A surface that mixes aromatic rings, acidic side chains and exposed backbone poses a chemical problem: a binder must cover the nonpolar parts while compensating the polar groups for the water they lose. Here that surface belongs to a DUF1540 domain-containing protein from Aminipila, and the binder is an antibody Fv.

The target sequence is: MPALQCTVVPCSYNEKGCCCRPSIQVKGQTAHVSTDTACQSFAEKTQNQMISGVQYHSPNQSLSVDCDAHRCVYNKDQKCSAESVAINYGYSGTECSSFKQS

The starting heavy and light chains are: VH: QVQLVQSGAEVKKPGASVKVSCKAFGYTFTSGNIHWVRQAPGQGLEWVGWIRIVLDMTRYAQKFQGRVTMTRDTSISTAYMELSRLRSDDTAVYYCARVSRESEFGLDSWGQGTMVTVSS VL: DIQMTQSPSSVSASVGDRVTIACQASQYIYDYLNWYQQRPGKAPQLLIYKASTLHSGVPSRFSGSGSGTDFTLTINSLQPEDFATYYCQQTFTFKFTFGGGTKLEIK

This is the structural model for those sequences.
């Protein structure tokens, strides 16, 4: 499971650069560069947002990363095999900054 | 030079739909996002929604959820906004705008606007 | 959605004056705030992003400050071309709410 660093402060699961989810989904099926990817598990901070019956309360330093960015060298059967993954918040939205095209 | 060119003014009856286009020039269309912002006559700016072009991912203001659809055609560098079940308070100028690469979400290039008038 | 409240709704001032415009967010948004200028009949133009950073080509008489929930746009030495409506916009959530606007009229 990759180590995760996440700078997406607006996400409800972000806590001090870690993610409170046990896994994340990265979307990037047609990606050629990192800015073509996104964290599909992003949820904005709201007081009234309904979360499914599973509650995520503790930050994880490592977690499962499911990813459809098949052009990424770290993608093995739609799972990330990188030692570490960085999710950043930039002008295009969320992105996987560890994306590397083969 | 970045330029966004929108389709022409539209007059619609209540209950109809409108589809506004926004053609991009002067930058790599797939590297960014398009926002849609409207302004009713004499009123302030109202964010309608946003599309991430490569991912075909959208987010809409809650007020428009279920009535708006944002799409794009990357082969012609064009974004679209379709608003359905129109009513008179949808009368507004509709702008498309592009984010700044230097800011997280600064809208640094705007289309000329498309007037949509909804009248009986 | 995050609500953005601007004050005042309108202001009249003379050339050379210092004008401040306030913007308040309904929740903590750190520094995720932009300012726009809209002249009559024109599309809006970006002035300031990330609360305090001037966009390229914007005159230095414009400045932004604040963080959290309270933000200010300041125009030092008001010029005739500054007659416009000014909008703040939060960018903390991906639903990018605008303030109601402040109309600046030059006496």
């Amino acid at each position: 499971m990759p180590a995760l660093q996440c700078t997406v402060v607006p996400c409800s699961y972000n806590e001090k650069g870690c993610c409170c989810r046990p896994s994340i989904q990265v979307k990037g099926q047609t990606a050629h560069v990192s800015t073509d990817t996104a964290c599909q598990s992003f949820a904005e901070k709201t007081q009234n947002q309904m979360i499914s019956g599973v509650q995520y309360h503790s930050p994880n330093q490592s977690l499962s990363v499911d990813c459809d960015a098949h052009r990424c060298v770290y993608n093995k059967d739609q799972k990330c095999s990188a030692e570490s993954v960085a999710i950043n918040y930039g002008y295009s939205g969320t992105e996987c900054s560890s994306f590397k095209q083969s | 030079q970045v330029q966004l060119v929108q389709s022409g003014a539209e007059v619609k009856k209540p209950g109809a739909s409108v589809k506004v286009s926004c053609k991009a020039f002067g930058y790599t269309f797939t590297s960014g996002n398009i926002h849609w912002v409207r302004q009713a006559p004499g009123q302030g700016l109202e964010w309608v929604g946003w599309i991430r072009i490569v991912l075909d991912m959208t987010r809409y203001a809650q007020k428009f959820q279920g009535r708006v659809t944002m799409t794009r055609d990357t082969s012609i560098s064009t974004a679209y906004m379709e608003l359905s079940r129109l009513r008179s308070d949808d009368t507004a100028v509709y702008y498309c705008a592009r984010v700044s690469r230097e800011s997280e979400f600064g809208l640094d290039s705007w289309g000329q606007g498309t007037m949509v008038t909804v009248s009986s | 959605d995050i609500q953005m409240t601007q004050s005042p709704s309108s202001v009249s001032a003379s050339v050379g004056d210092r004008v401040t415009i306030a913007c308040q967010a309904s929740q903590y948004i750190y520094d995720y705030l932009n300012w726009y200028q809209q002249r009559p009949g024109k599309a809006p133009q970006l002035l300031i992003y990330k609360a305090s950073t001037l966009h390229s080509g914007v005159p230095s008489r414009f400045s932004g400050s604040g963080s959290g929930t309270d933000f200010t746009l300041t125009i030092n030495s008001l010029q005739p071309e500054d007659f416009a409506t000014y909008y703040c916009q939060q960018t903390f959530t991906f639903k990018f709410t605008f303030g109601g606007g402040t109309k600046l009229e030059i006496k």

Numbering runs sequentially along each chain, not by an antibody convention. All structures and binding effects are computed, and none has been tested experimentally. Each variant is compared with the parent sequence, the best design so far, and only improvements are carried forward.

Aspartate in place of heavy Met57, valine in place of light Phe92 and arginine in place of light Phe94 signal a large predicted affinity loss. The original side chains cover target residues including Ala38, Pro10 and Phe42, respectively. The variant has no reliable bound structure, but charges and a smaller side chain plausibly suit these nonpolar surfaces poorly.

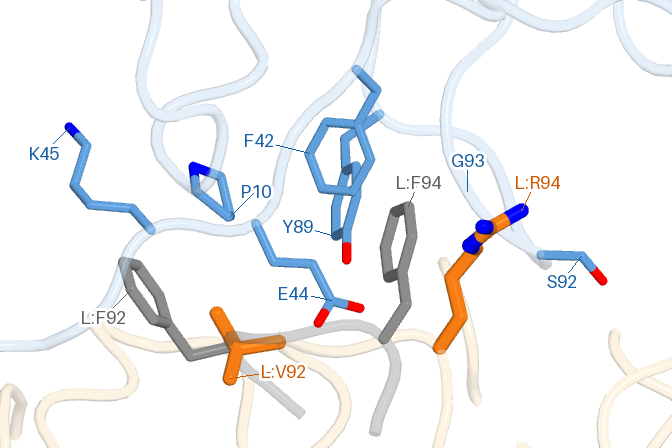
Arginine in place of light Phe94 and valine in place of light Phe92 appear near target Pro10, Phe42 and Tyr89, with old side chains gray, new ones orange and target residues blue. Dashes in these pictures mark polar contacts in a single prediction; some don't hold up in repeat predictions, and the text doesn't count them.

With alanine in place of heavy Val54, histidine in place of heavy Phe105 and arginine in place of light Phe96, predicted affinity turns out higher. Alanine preserves contact with target Asp36. Histidine still lies against target Tyr89 and Tyr91 but adds a hydrogen bond to the Gly90 backbone. Arginine hydrogen-bonds to target Tyr89, where phenylalanine had no stable contact, and heavy Arg59 gains a salt bridge to target Glu44. The added polar pairing may explain the gain, and all three mutations are kept.

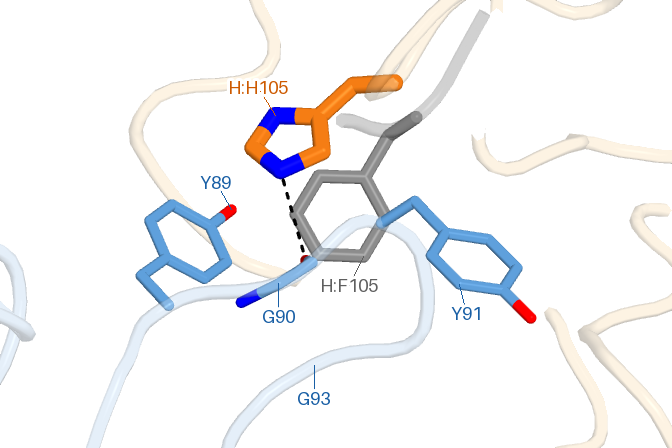
Histidine in place of heavy Phe105 is shown with target Tyr89, Gly90 and Tyr91.

For tryptophan in place of heavy Gly32 and isoleucine in place of heavy Ser100, binding is expected to fall. Both small residues graze target Tyr91, whereas neither replacement holds a contact. Heavy Ser31 and His105 also lose their interactions with that tyrosine, suggesting that bulk displaces the loops.

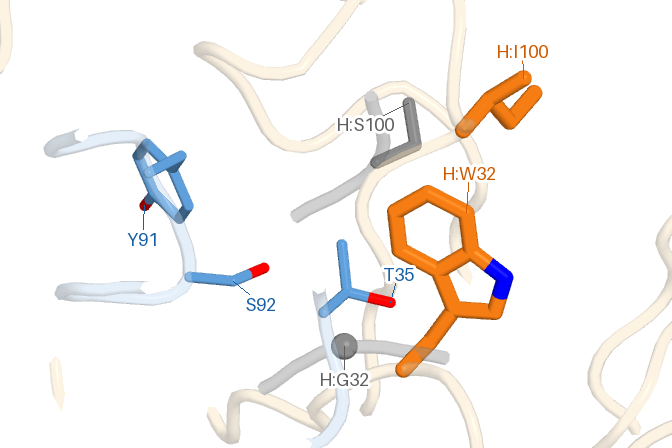
Tryptophan in place of heavy Gly32 and isoleucine in place of heavy Ser100 appear with target Tyr91 and Ser92.

Lysine in place of heavy Arg52 and glutamate in place of heavy Arg101 produce modelled binding about equivalent to that of the parent sequence. Like arginine, lysine hydrogen-bonds to the target backbone at Thr35 and Thr37. Glutamate still touches target Tyr91, so that contact apparently needs no positive charge. Neither mutation is retained.

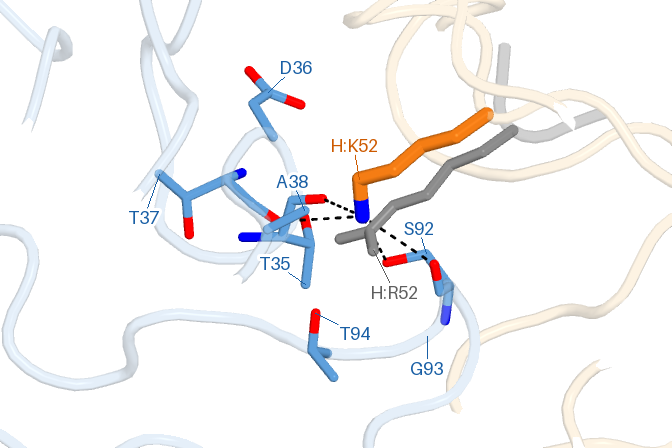
Lysine in place of heavy Arg52 is shown with target Thr35, Thr37 and Ser92.

Aspartate in place of heavy His105 and glycine in place of light Phe94 point to a steep loss of predicted affinity. No dependable complex emerges. Glycine removes the ring adjoining target Phe42 and Tyr89, while aspartate puts a charge where histidine met the target's tyrosines. Either could be costly.

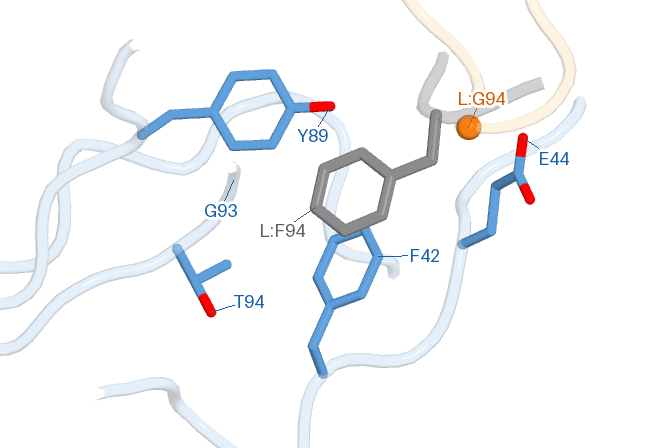
Glycine in place of light Phe94 is shown with target Phe42 and Tyr89.

With glycine in place of heavy Ser31 and leucine in place of light Phe92, computed affinity comes out lower. Glycine keeps the backbone hydrogen bond to target Tyr91. Leucine bonds through its backbone to target Tyr89 but gives up the ring's contacts with Val9 and Pro10, a loss of nonpolar coverage that may contribute.

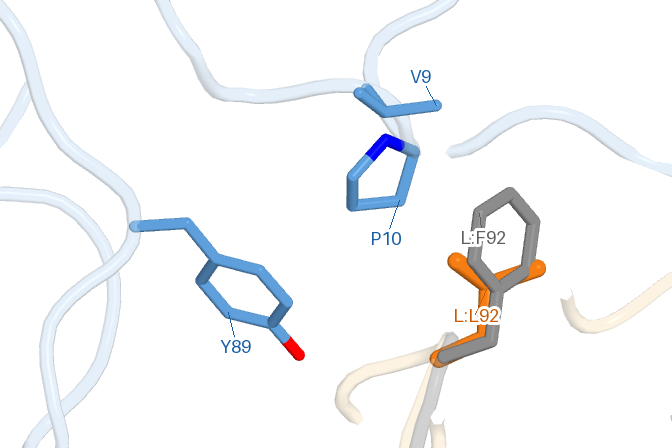
Leucine in place of light Phe92 is shown with target Val9, Pro10 and Tyr89.

For glutamine in place of heavy Thr30 and glycine in place of heavy Glu104, binding is expected to rise. Before and after, these positions only skim target Asp36 and Tyr91, respectively, so direct contacts do not explain the gain. Nearby hydrogen bonds rearrange, joining heavy Ser31 to target Asp36 and heavy Asn33 to the side chain of target Ser92. Both mutations enter the parent sequence.

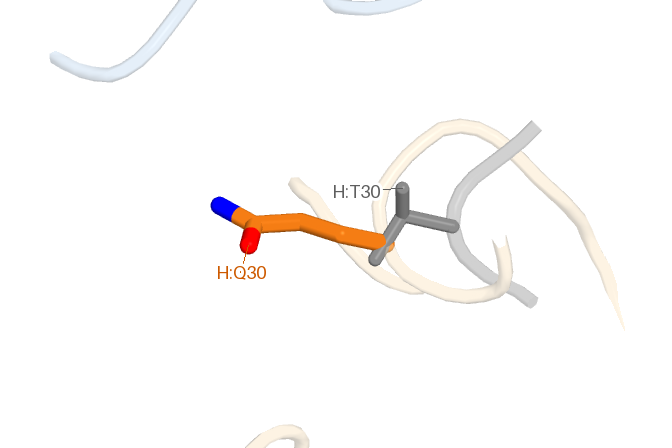
Glutamine in place of heavy Thr30 is shown with no target residue close enough to draw.

Leucine in place of heavy Arg52, serine in place of light Tyr32 and tyrosine in place of light Phe94 produce much looser predicted binding, with no trustworthy bound arrangement. Leucine cannot reproduce arginine's hydrogen bonds to the target backbone at Thr35, Thr37, Ser92 and Thr94. Both light mutations also alter rings adjoining target Tyr89, so the cause remains unresolved.

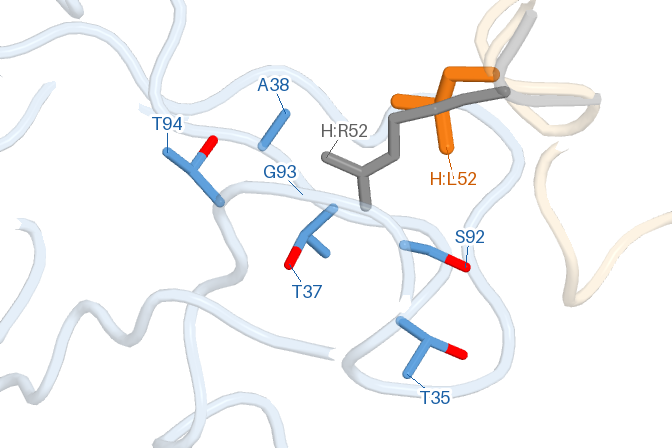
Leucine in place of heavy Arg52, laid onto the earlier design's pose, appears with target Thr35, Thr37, Ser92 and Thr94.

Tyrosine in place of heavy Asn33, histidine in place of heavy Arg52 and leucine in place of light Phe92 suggest little change in predicted affinity. Histidine keeps only the Thr35 bond from arginine's network on the target backbone, and leucine loses target Pro10. Tyrosine, however, covers target Ser92 and bonds to the Gly93 backbone, while heavy His35 and Arg101 gain hydrogen bonds. Gains may offset losses, and the parent sequence stands.

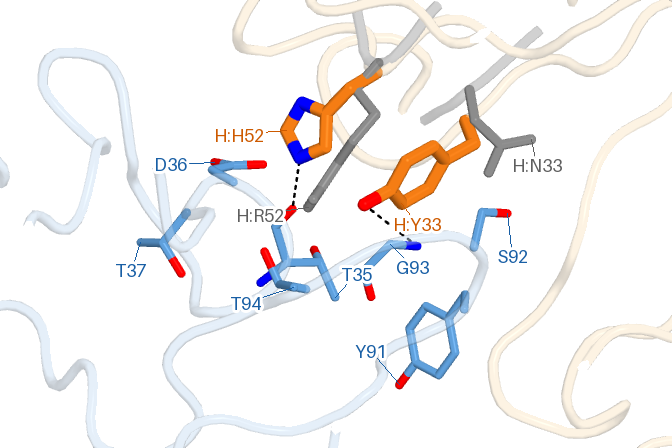
Histidine in place of heavy Arg52 and tyrosine in place of heavy Asn33 appear with target Thr35, Ser92 and Gly93.

With proline in place of heavy Val99 and leucine in place of heavy His105, modelled affinity turns out lower. Contacts with target Tyr91 and Tyr89 persist, but leucine's side chain cannot form histidine's hydrogen bond to target Gly90. Proline may also constrain the loop unfavorably.

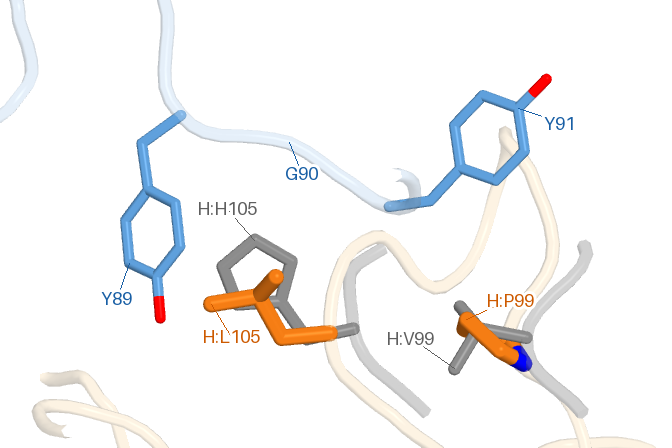
Leucine in place of heavy His105 and proline in place of heavy Val99 appear with target Tyr89, Gly90 and Tyr91.

For histidine in place of heavy Ser31 and methionine in place of light Phe94, binding is expected to strengthen. Histidine retains serine's hydrogen bond to target Asp36, rests against Val33 and Asp36, and bonds through its backbone to Thr35. Flexible methionine touches less of the target than phenylalanine but still covers Phe42 and Tyr89. The broader histidine contact may drive the gain, although neither mutation is tested alone. Both are kept.

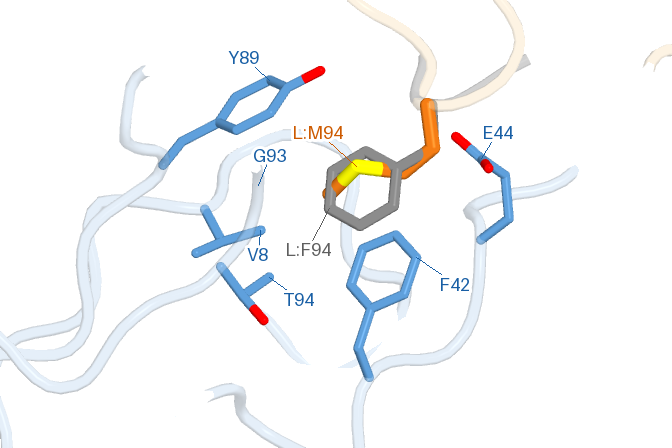
Methionine in place of light Phe94 is shown with target Phe42 and Tyr89.

Valine in place of heavy Ser100 and tryptophan in place of light Met94 produce looser computed binding. Valine, like serine, hardly reaches target Tyr91. Tryptophan engages target Glu44 instead of Phe42 and Tyr89, perhaps because it is too large for methionine's position.

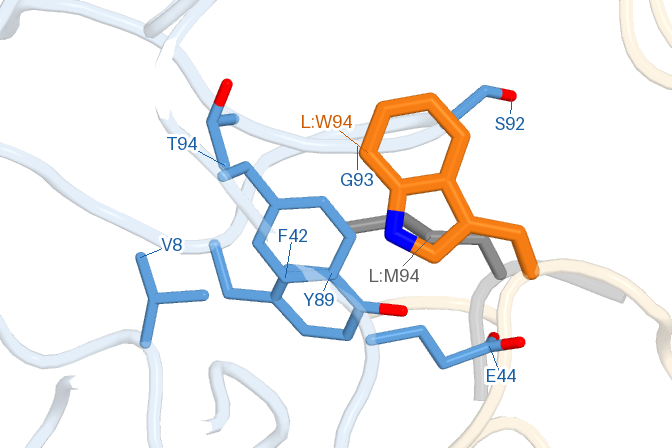
Tryptophan in place of light Met94 is shown with target Phe42, Glu44 and Tyr89.

Aspartate in place of heavy Ser100 and arginine in place of light Tyr32 signal a predicted affinity loss. Aspartate loses serine's marginal contact, and arginine only brushes target Tyr89, against which the tyrosine rested. Heavy His105 also leaves that ring, so poorer burial of target Tyr89 is a plausible cause.

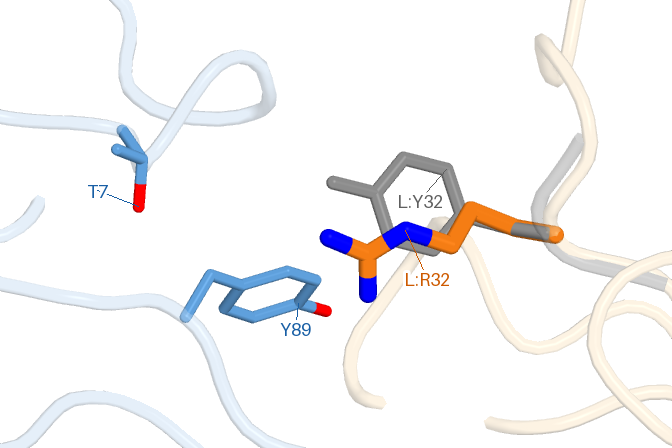
Arginine in place of light Tyr32 is shown with target Thr7 and Tyr89.

With leucine in place of heavy His105 and valine in place of light Met94, predicted affinity is lower. Leucine again forfeits the bond to target Gly90. The shorter valine reaches target Phe42 but not Tyr89, which also loses its hydrogen bond to light Thr91. Both polarity and reach may matter here.

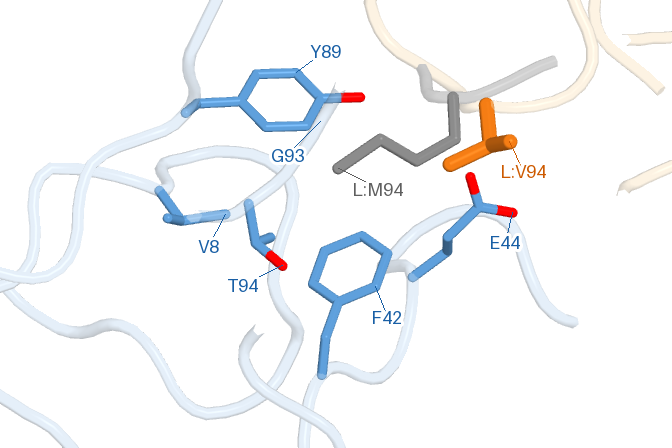
Valine in place of light Met94 is shown with target Phe42, Glu44 and Tyr89.

For lysine in place of heavy His31 and tyrosine in place of heavy Ala54, binding is expected to fall sharply. Lysine forms a salt bridge with target Asp36, and tyrosine engages target Thr30 more extensively than alanine. However, histidine's contacts with target Val33 and Thr35 disappear, as does the bond from heavy Asn33 to target Ser92. The new polar contacts may not repay their desolvation, though the size of the loss is unexplained.

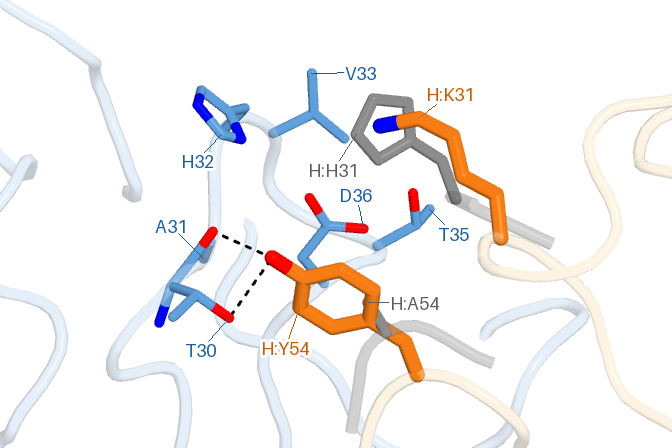
Lysine in place of heavy His31 and tyrosine in place of heavy Ala54 appear with target Thr30, Val33 and Asp36.

Phenylalanine in place of heavy Asn33, alanine in place of heavy Val99 and threonine in place of heavy Ser100 produce far weaker modelled binding, without a credible complex. Phenylalanine cannot replace asparagine's hydrogen bond to target Ser92 and lacks the hydroxyl of the tyrosine tolerated earlier. Alanine probably covers less of target Tyr91 than valine does, while threonine enlarges a residue with little contact.

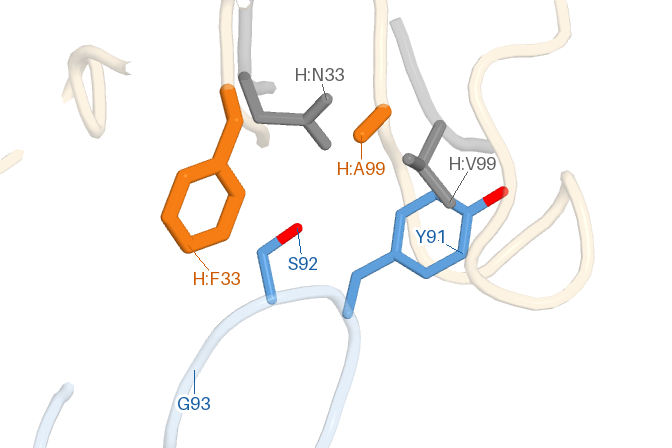
Phenylalanine in place of heavy Asn33 and alanine in place of heavy Val99 appear with target Tyr91, Ser92 and Gly93.

Tryptophan in place of heavy Leu55 and lysine in place of heavy Arg101 point to a loss of predicted affinity. Lysine preserves contact with target Tyr91. Tryptophan still meets target Lys27 but trades leucine's fit against Asp36 and Thr37 for a hydrogen bond to the Asp36 backbone. Neighboring heavy Met57 loses target Ala38, which suggests crowding.

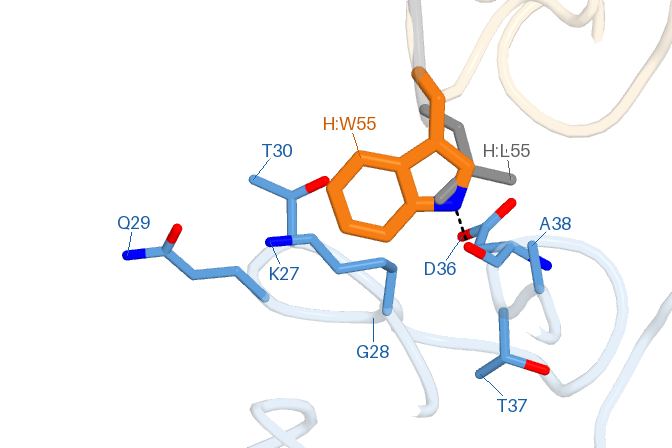
Tryptophan in place of heavy Leu55 is shown with target Lys27, Asp36, Thr37 and Ala38.

The best design overall carries heavy Gln30, His31, Ala54, Gly104 and His105 with light Met94 and Arg96. It is predicted to bind far better than the starting design, and its interface is modelled with confidence.

Its sequences are: VH: QVQLVQSGAEVKKPGASVKVSCKAFGYTFQHGNIHWVRQAPGQGLEWVGWIRIALDMTRYAQKFQGRVTMTRDTSISTAYMELSRLRSDDTAVYYCARVSRESGHGLDSWGQGTMVTVSS VL: DIQMTQSPSSVSASVGDRVTIACQASQYIYDYLNWYQQRPGKAPQLLIYKASTLHSGVPSRFSGSGSGTDFTLTINSLQPEDFATYYCQQTFTMKRTFGGGTKLEIK

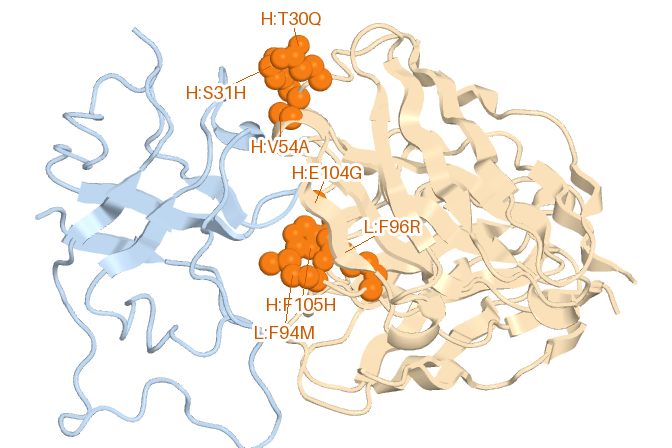
The final complex shows the target in pale blue, the binder in pale orange and side chains that differ from the start as orange spheres.

The predictions favor a binder that surrounds the target's aromatic rings and hydrogen-bonds to the backbone beside them. Light Met94 supplies a flexible nonpolar chain reaching target Phe42 and Tyr89, light Tyr32 and Arg96 add a ring and a hydrogen bond at that same tyrosine, and light Phe92 covers target Val9 and Pro10. Heavy His105 combines ring contact with a bond to target Gly90, while heavy Val99 meets target Tyr91. The polar region favors hydrogen-bonding side chains at heavy 31, 33 and 52, particularly histidine beside target Asp36 and a long donor reaching the backbone at Thr35 and Thr37, with modest aliphatic residues at heavy 54 and 55.

Because the mutations come in groups, the cautions are provisional. The predictions discourage added bulk at heavy 32 and 100, large rings at heavy 54 and 55, purely nonpolar side chains at heavy 33, 52 and 105, and charged, short or oversized residues at light 94. They also give no reason to trade a close fit for a new salt bridge alone.